# Nanobody mutations at the interface with a winged helix-turn-helix regulator

The target was a winged helix-turn-helix transcriptional regulator from Hyphomonadaceae.

Target sequence: MNDENAALSFAALGHSSRVAILRLLVQAGDDGLSVTEMRDHLNMPATTFGHHLKAMAEAGLVTQARQGRSLISRADYGALQGLIGFLMEDCCRGVLTSRLEPELETS

Starting nanobody (the binder), numbered sequentially: QVQLVESGGGLVQAEGSLRLSCLVSGDVSNYLLLGWYRQAPGKQREFVARITSKGTTRYADSVRGRFTISKDNSKKTLYLQMGSLQPEDTAVYYCRLLDGGQYWGQGTQVTVSS

Every structure and binding outcome described here was predicted by computation rather than measured.

## Round 1: p.Thr52Ile

Predicted engagement of the target by the p.Thr52Ile variant waned. In the starting design, Thr52 of the binder's CDR2 loop lay against target Glu37 and Asp40 and hydrogen-bonded to Asp40. The variant could not be placed reliably on the target. Isoleucine is larger and lacks a hydroxyl, which probably suited this acidic patch less well. The starting design remained the parent.

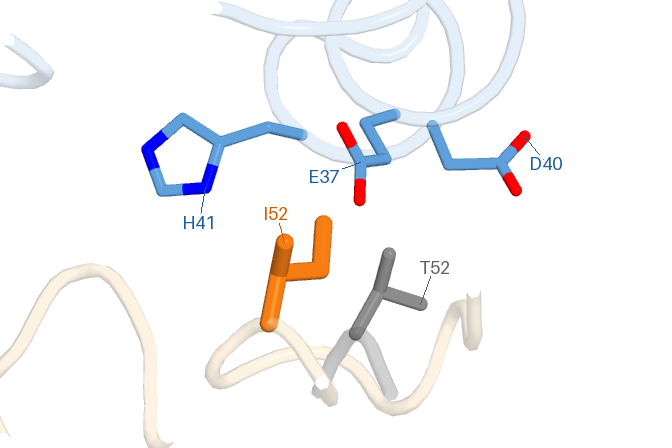
The p.Thr52Ile site, with the old side chain in gray, the new one in orange, and target Glu37, Asp40 and His41 in blue. Dashes in these pictures mark polar contacts in a single prediction; a bond that most other predictions lack is treated as absent in the text.

## Round 2: p.Leu32Val/p.Arg50Tyr

What p.Leu32Val/p.Arg50Tyr produced was much weaker predicted binding. Binder Leu32, in CDR1, had rested on target Leu24 and His41. Binder Arg50, in CDR2, had formed a salt bridge with target Glu37 and a hydrogen bond to the backbone of target Gly32. No dependable pose emerged. Losing the arginine's charge was a plausible cause, although the mutations were not separated. Neither was kept.

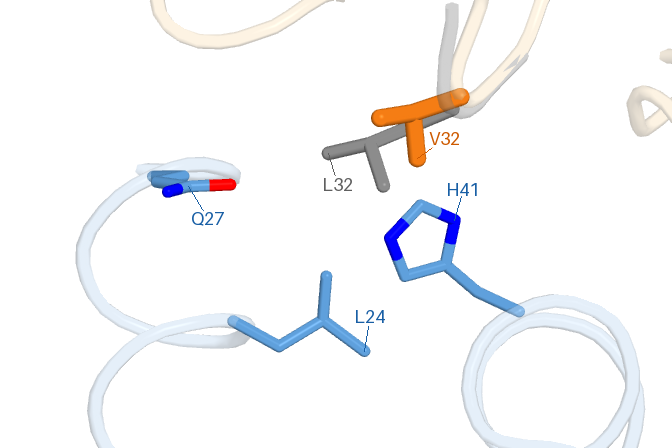
The p.Leu32Val site, with the variant overlaid on the parent's pose near target Leu24, Gln27 and His41.

## Round 3: p.Lys54Asn/p.Arg58Thr

On this prediction, p.Lys54Asn/p.Arg58Thr would make binding far weaker. In the parent's CDR2, Lys54 lay against target Asp40 and hydrogen-bonded to Asn43, while Arg58 paired with target Glu37 and leaned on Ile72. The variant's placement was uncertain. The shorter replacements may have lacked the reach for those contacts, and the parent was retained.

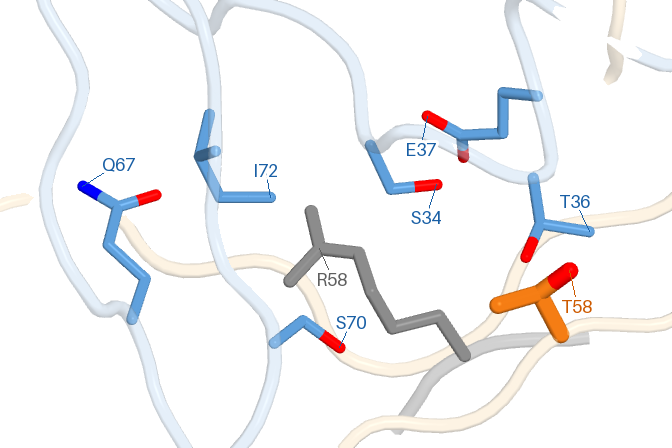
The p.Arg58Thr site near target Thr36, Glu37, Ser70 and Ile72.

## Round 4: p.Leu33Gln/p.Arg50Pro

Here p.Leu33Gln/p.Arg50Pro sharply lowered modelled binding. Binder Leu33, in CDR1, had only grazed the target's own Leu33 and Glu37, whereas binder Arg50 had held target Glu37 and Gly32. The variant had no trustworthy pose. Proline cannot supply arginine's charge or hydrogen bonds and might also have strained the backbone, although the glutamine could have contributed. Both were dropped.

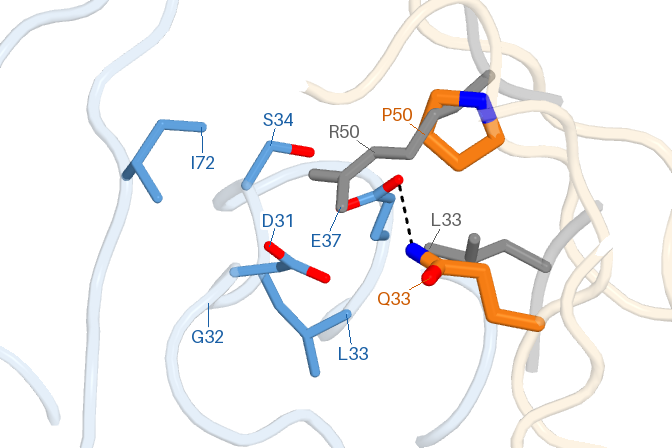
The p.Leu33Gln/p.Arg50Pro sites near target Asp31, Gly32, Leu33 and Glu37.

## Round 5: p.Leu32Arg/p.Arg50His

Computed engagement by the p.Leu32Arg/p.Arg50His variant fell steeply, and its position on the target was unresolved. Arginine put a charge where binder Leu32 had met target Leu24 and His41. Histidine, shorter and mostly neutral, was unlikely to preserve the salt bridge from binder position 50 to target Glu37. Either change could have explained the loss, and the parent stood.

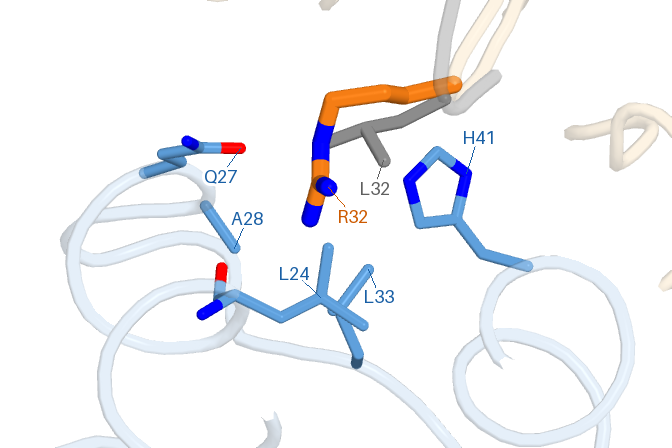
The p.Leu32Arg site, with the variant overlaid on the parent's pose near target Leu24, Leu33 and His41.

## Round 6: p.Leu32Val/p.Arg96Lys

The p.Leu32Val/p.Arg96Lys pair produced much tighter predicted binding and became the parent. Binder Val32 only brushed target His41, where leucine had rested on both Leu24 and His41. In CDR3, Arg96 had formed a salt bridge with target Asp31; Lys96 instead hydrogen-bonded to the backbone of target Gln27 and Ala28. Binder Leu33 also settled against target Glu37. The smaller side chains may have let the loops seat better, but neither could be credited alone.

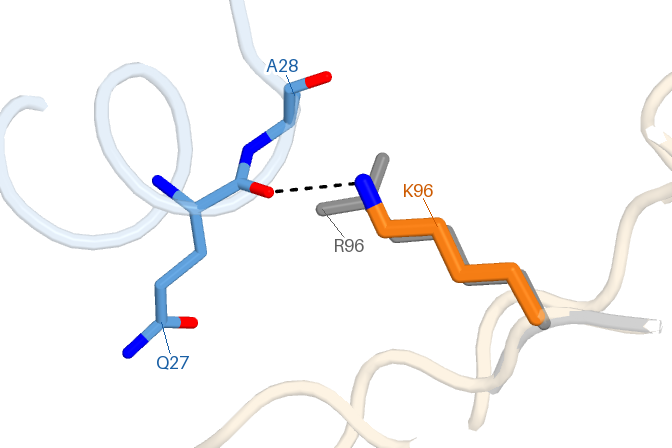
The p.Arg96Lys site, with the earlier binder overlaid on the new pose near target Gln27 and Ala28.

## Round 7: p.Leu98Ile

On this prediction, p.Leu98Ile would leave binding about the same. Leu98, in the binder's CDR3, had covered target Gln27 and Ala28. Isoleucine kept the Ala28 contact, and binder Gln102 also came to rest on that residue. The shifts may have offset each other, and the mutation was not carried forward.

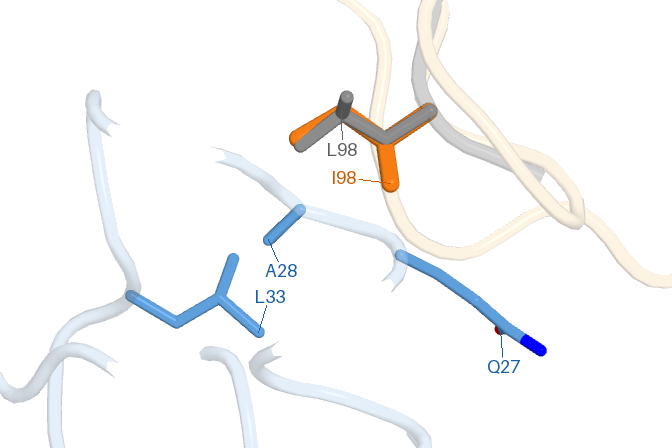
The p.Leu98Ile site, with the earlier binder overlaid on the new pose near target Gln27, Ala28 and Leu33.

## Round 8: p.Gly101Gln

Here p.Gly101Gln raised predicted binding and entered the parent. Gly101, in the binder's CDR3, had scarcely reached target Gln27, and glutamine made no consistent target contact, so the contacts did not explain the gain. Replacing a flexible glycine may have steadied the loop.

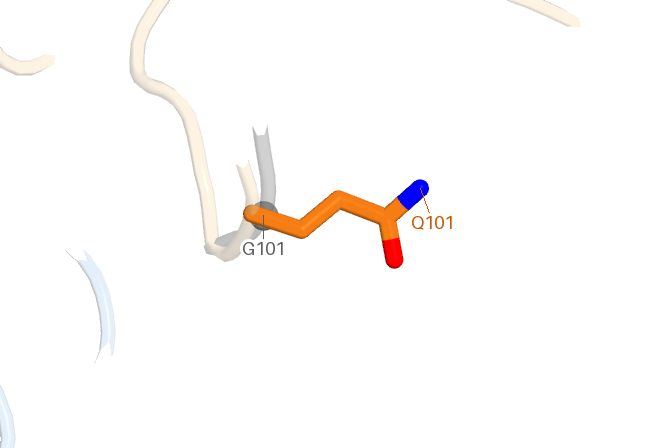
The p.Gly101Gln site, with the earlier binder overlaid on the new pose and no target residue close enough to draw.

## Round 9: p.Val32Leu/p.Leu98Ile

Modelled engagement by the p.Val32Leu/p.Leu98Ile variant waned. In the current parent, Val32 sat against target Leu24 and His41; leucine kept both and added target Leu33. Binder Ile98 retained the contacts with target Gln27 and Ala28. Binder Leu33 also met target Leu33, and new hydrogen bonds reached target Gln27 and the Asp40 backbone, so the contacts did not account for the decline. Because p.Leu98Ile alone had been neutral in the previous parent, the return to Leu32 was the likelier cause. Neither was kept.

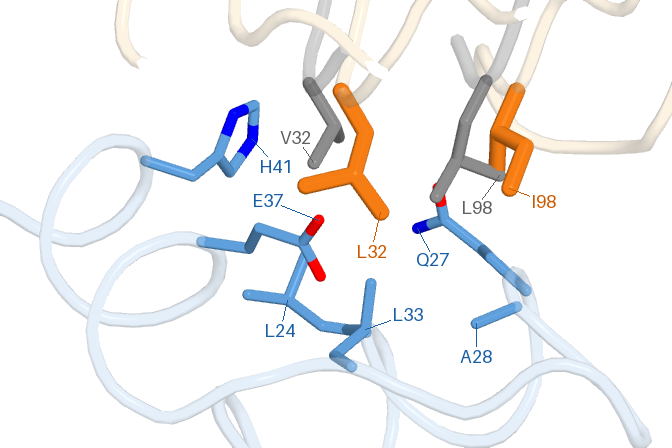
The p.Val32Leu/p.Leu98Ile sites near target Leu24, Gln27, Ala28, Leu33 and His41.

## Round 10: p.Lys96Arg/p.Gly100Ala

What p.Lys96Arg/p.Gly100Ala produced was far weaker computed binding, and the parent was retained. In this parent, Lys96 formed a salt bridge with target Asp31, whereas arginine bonded to the backbone of target Gln27. Also in CDR3, the Ala100 backbone hydrogen-bonded to Gln27, which glycine had only skimmed.

Binder Tyr31 gained contacts with target His41 and Asn43, but binder Val32 left target Leu24 and His41, and framework Tyr37 lost its hydrogen bond to target Asp31. Together with round 6, this suggested that lysine fitted position 96 better, although neither round isolated it.

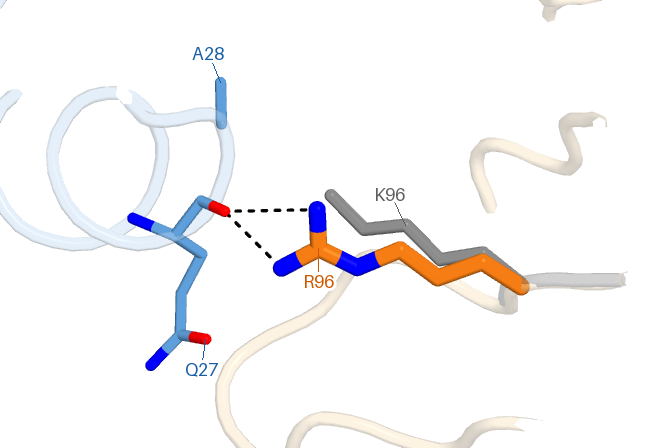
The p.Lys96Arg site, with the earlier binder overlaid on the new pose near target Gln27 and Ala28.

## Round 11: p.Val32Ser

On this prediction, p.Val32Ser would make binding weaker. Valine had nestled against target Leu24 and His41, while serine barely reached His41 and the pose shifted. Binder Tyr31 again picked up target His41 and Asn43, but binder Lys54 and Thr56 lost their respective hydrogen bonds to target Asn43 and Asp40. Serine was probably too small and polar for this patch, and valine was kept.

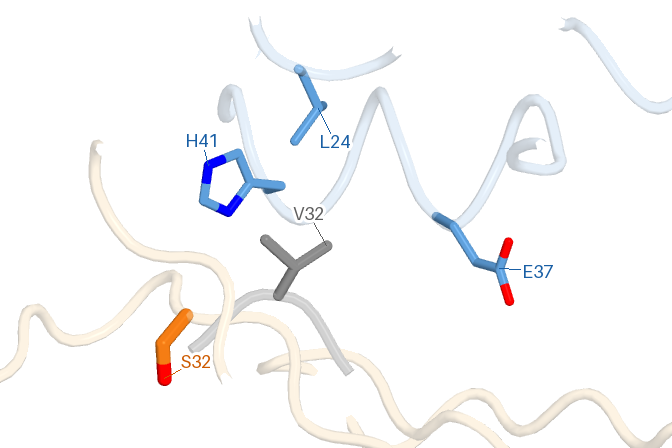
The p.Val32Ser site near target Leu24, Glu37 and His41.

## Round 12: p.Leu33Lys/p.Gln102Phe

Here p.Leu33Lys/p.Gln102Phe greatly lowered expected binding. Binder Leu33 had lain against target Glu37, and Gln102, in CDR3, had hydrogen-bonded to the backbone of target Ala28. No reliable complex was obtained. A phenylalanine side chain cannot make that bond, and lysine may have fitted poorly despite the nearby acid. Both were discarded.

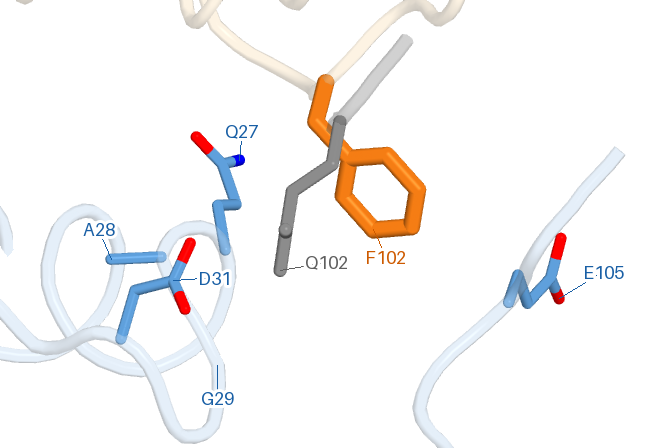
The p.Gln102Phe site near target Gln27, Ala28, Gly29 and Asp31.

## Round 13: p.Thr52Asn/p.Arg58Lys

Predicted engagement by the p.Thr52Asn/p.Arg58Lys variant dropped sharply. Binder Asn52 still hydrogen-bonded to target Asp40 but lacked threonine's close fit against Glu37 and Asp40. Binder Lys58 gave up arginine's salt bridge to Glu37 and only grazed target Gln67 and Ile72. Binder Val32 gained target Leu33, while binder Leu33 lost Glu37. The combined loosening around Glu37 may have been responsible, and the parent was unchanged.

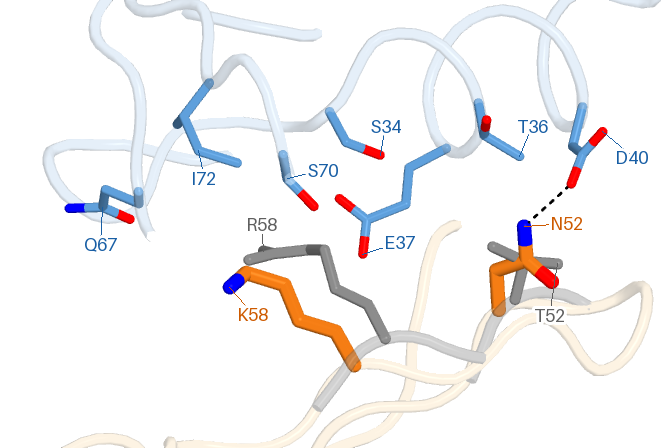
The p.Thr52Asn/p.Arg58Lys sites near target Glu37, Asp40, Gln67 and Ile72.

## Round 14: p.Thr56Ser/p.Arg58Met

The p.Thr56Ser/p.Arg58Met pair produced tighter modelled binding and became the parent. Ser56, in CDR2, preserved the hydrogen bond to target Asp40 while shedding threonine's contact with target Thr36. Binder Met58 exchanged the Glu37 salt bridge for packing against target Ile72. Binder Arg50 now lay against Glu37, and binder Leu33 no longer did. A long nonpolar side chain plausibly suited Ile72, although its effect was not separated from the serine's.

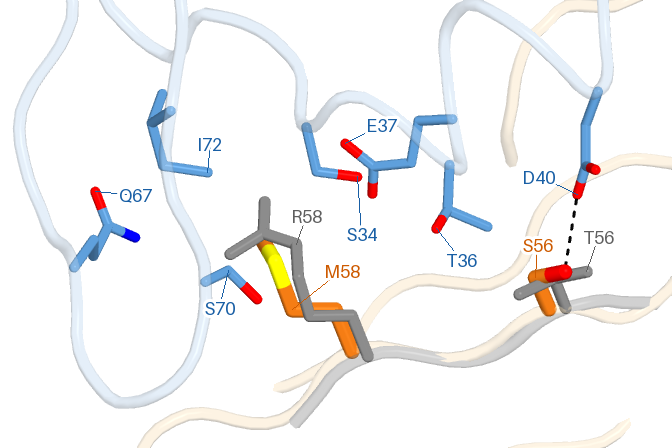
The p.Thr56Ser/p.Arg58Met sites near target Thr36, Glu37, Asp40 and Ile72.

## Round 15: p.Met58Asn/p.Gly100Leu

On this prediction, p.Met58Asn/p.Gly100Leu would make binding weaker. Binder Asn58 hydrogen-bonded to target Ser70 instead of resting on Ile72. Binder Leu100, like glycine, hardly touched target Gln27, and binder Val32 gained target Leu33. The polar bond may have been a poor substitute for nonpolar packing, or leucine may have disturbed CDR3. Neither was retained.

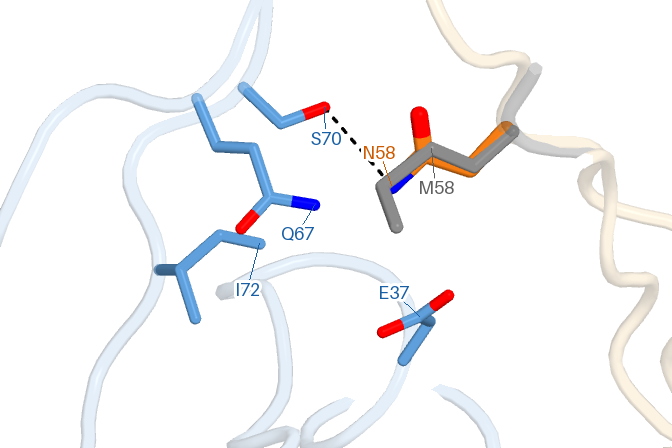
The p.Met58Asn site near target Glu37, Gln67, Ser70 and Ile72.

## Round 16: p.Thr52Arg

Here p.Thr52Arg lowered predicted binding severely, leaving no dependable pose. Although target Glu37 and Asp40 offered complementary charge, arginine was probably too bulky for the space where threonine had fitted against them and bonded to Asp40. The parent kept Thr52.

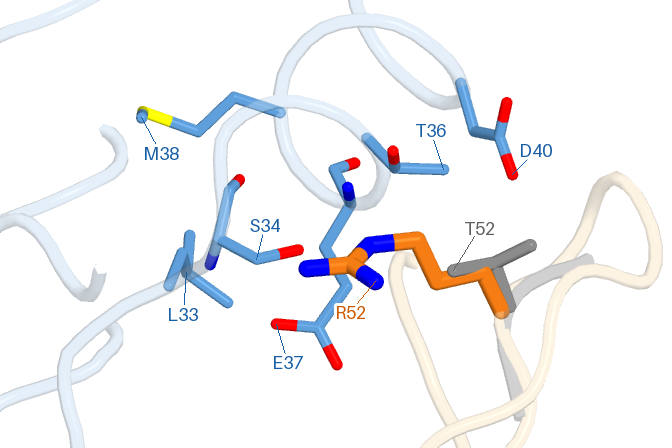
The p.Thr52Arg site, with the variant overlaid on the parent's pose near target Thr36, Glu37 and Asp40.

## The design carrying p.Leu32Val/p.Thr56Ser/p.Arg58Met/p.Arg96Lys/p.Gly101Gln

The best design came from round 14. Its interface was modelled with confidence, and its predicted binding was far better than that of the starting nanobody.

Final sequence: QVQLVESGGGLVQAEGSLRLSCLVSGDVSNYVLLGWYRQAPGKQREFVARITSKGSTMYADSVRGRFTISKDNSKKTLYLQMGSLQPEDTAVYYCKLLDGQQYWGQGTQVTVSS

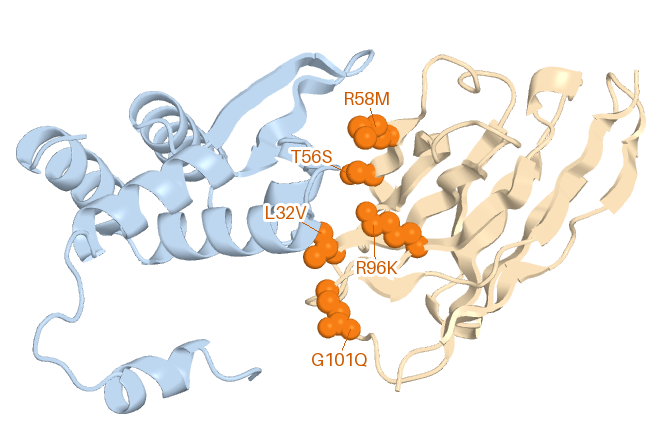
The whole final complex, with the target in pale blue, the binder in pale orange and the side chains that differ from the start as orange spheres.

Opposite the target's acidic helix, the predictions favored Arg50 to pair with target Glu37 and bond to the Gly32 backbone. They also favored small hydroxyl side chains, Thr52 and Ser56, to hydrogen-bond to target Asp40, with binder Lys54 lying alongside. Binder position 58 did not need a charge, since methionine against target Ile72 served well in combination with Ser56.

Across the rest of the interface, the predictions favored a compact nonpolar valine at binder position 32, against target Leu24 and His41. Binder Lys96 and Tyr37 held target Asp31, while binder Leu98 covered target Gln27 and Ala28 and binder Gln102 bonded to their backbone. Isoleucine was tolerated at position 98, and glutamine outperformed glycine at 101 without a steady contact. Framework Arg64 remained against the like-charged target Arg69, a possible liability that went untested.

The models disfavored isoleucine or arginine at binder position 52 and serine at 32. Variants that replaced Arg50 or restored Arg96 also fared much worse, although always alongside another mutation. Neither extra contacts nor an added complementary charge was enough to ensure stronger predicted binding.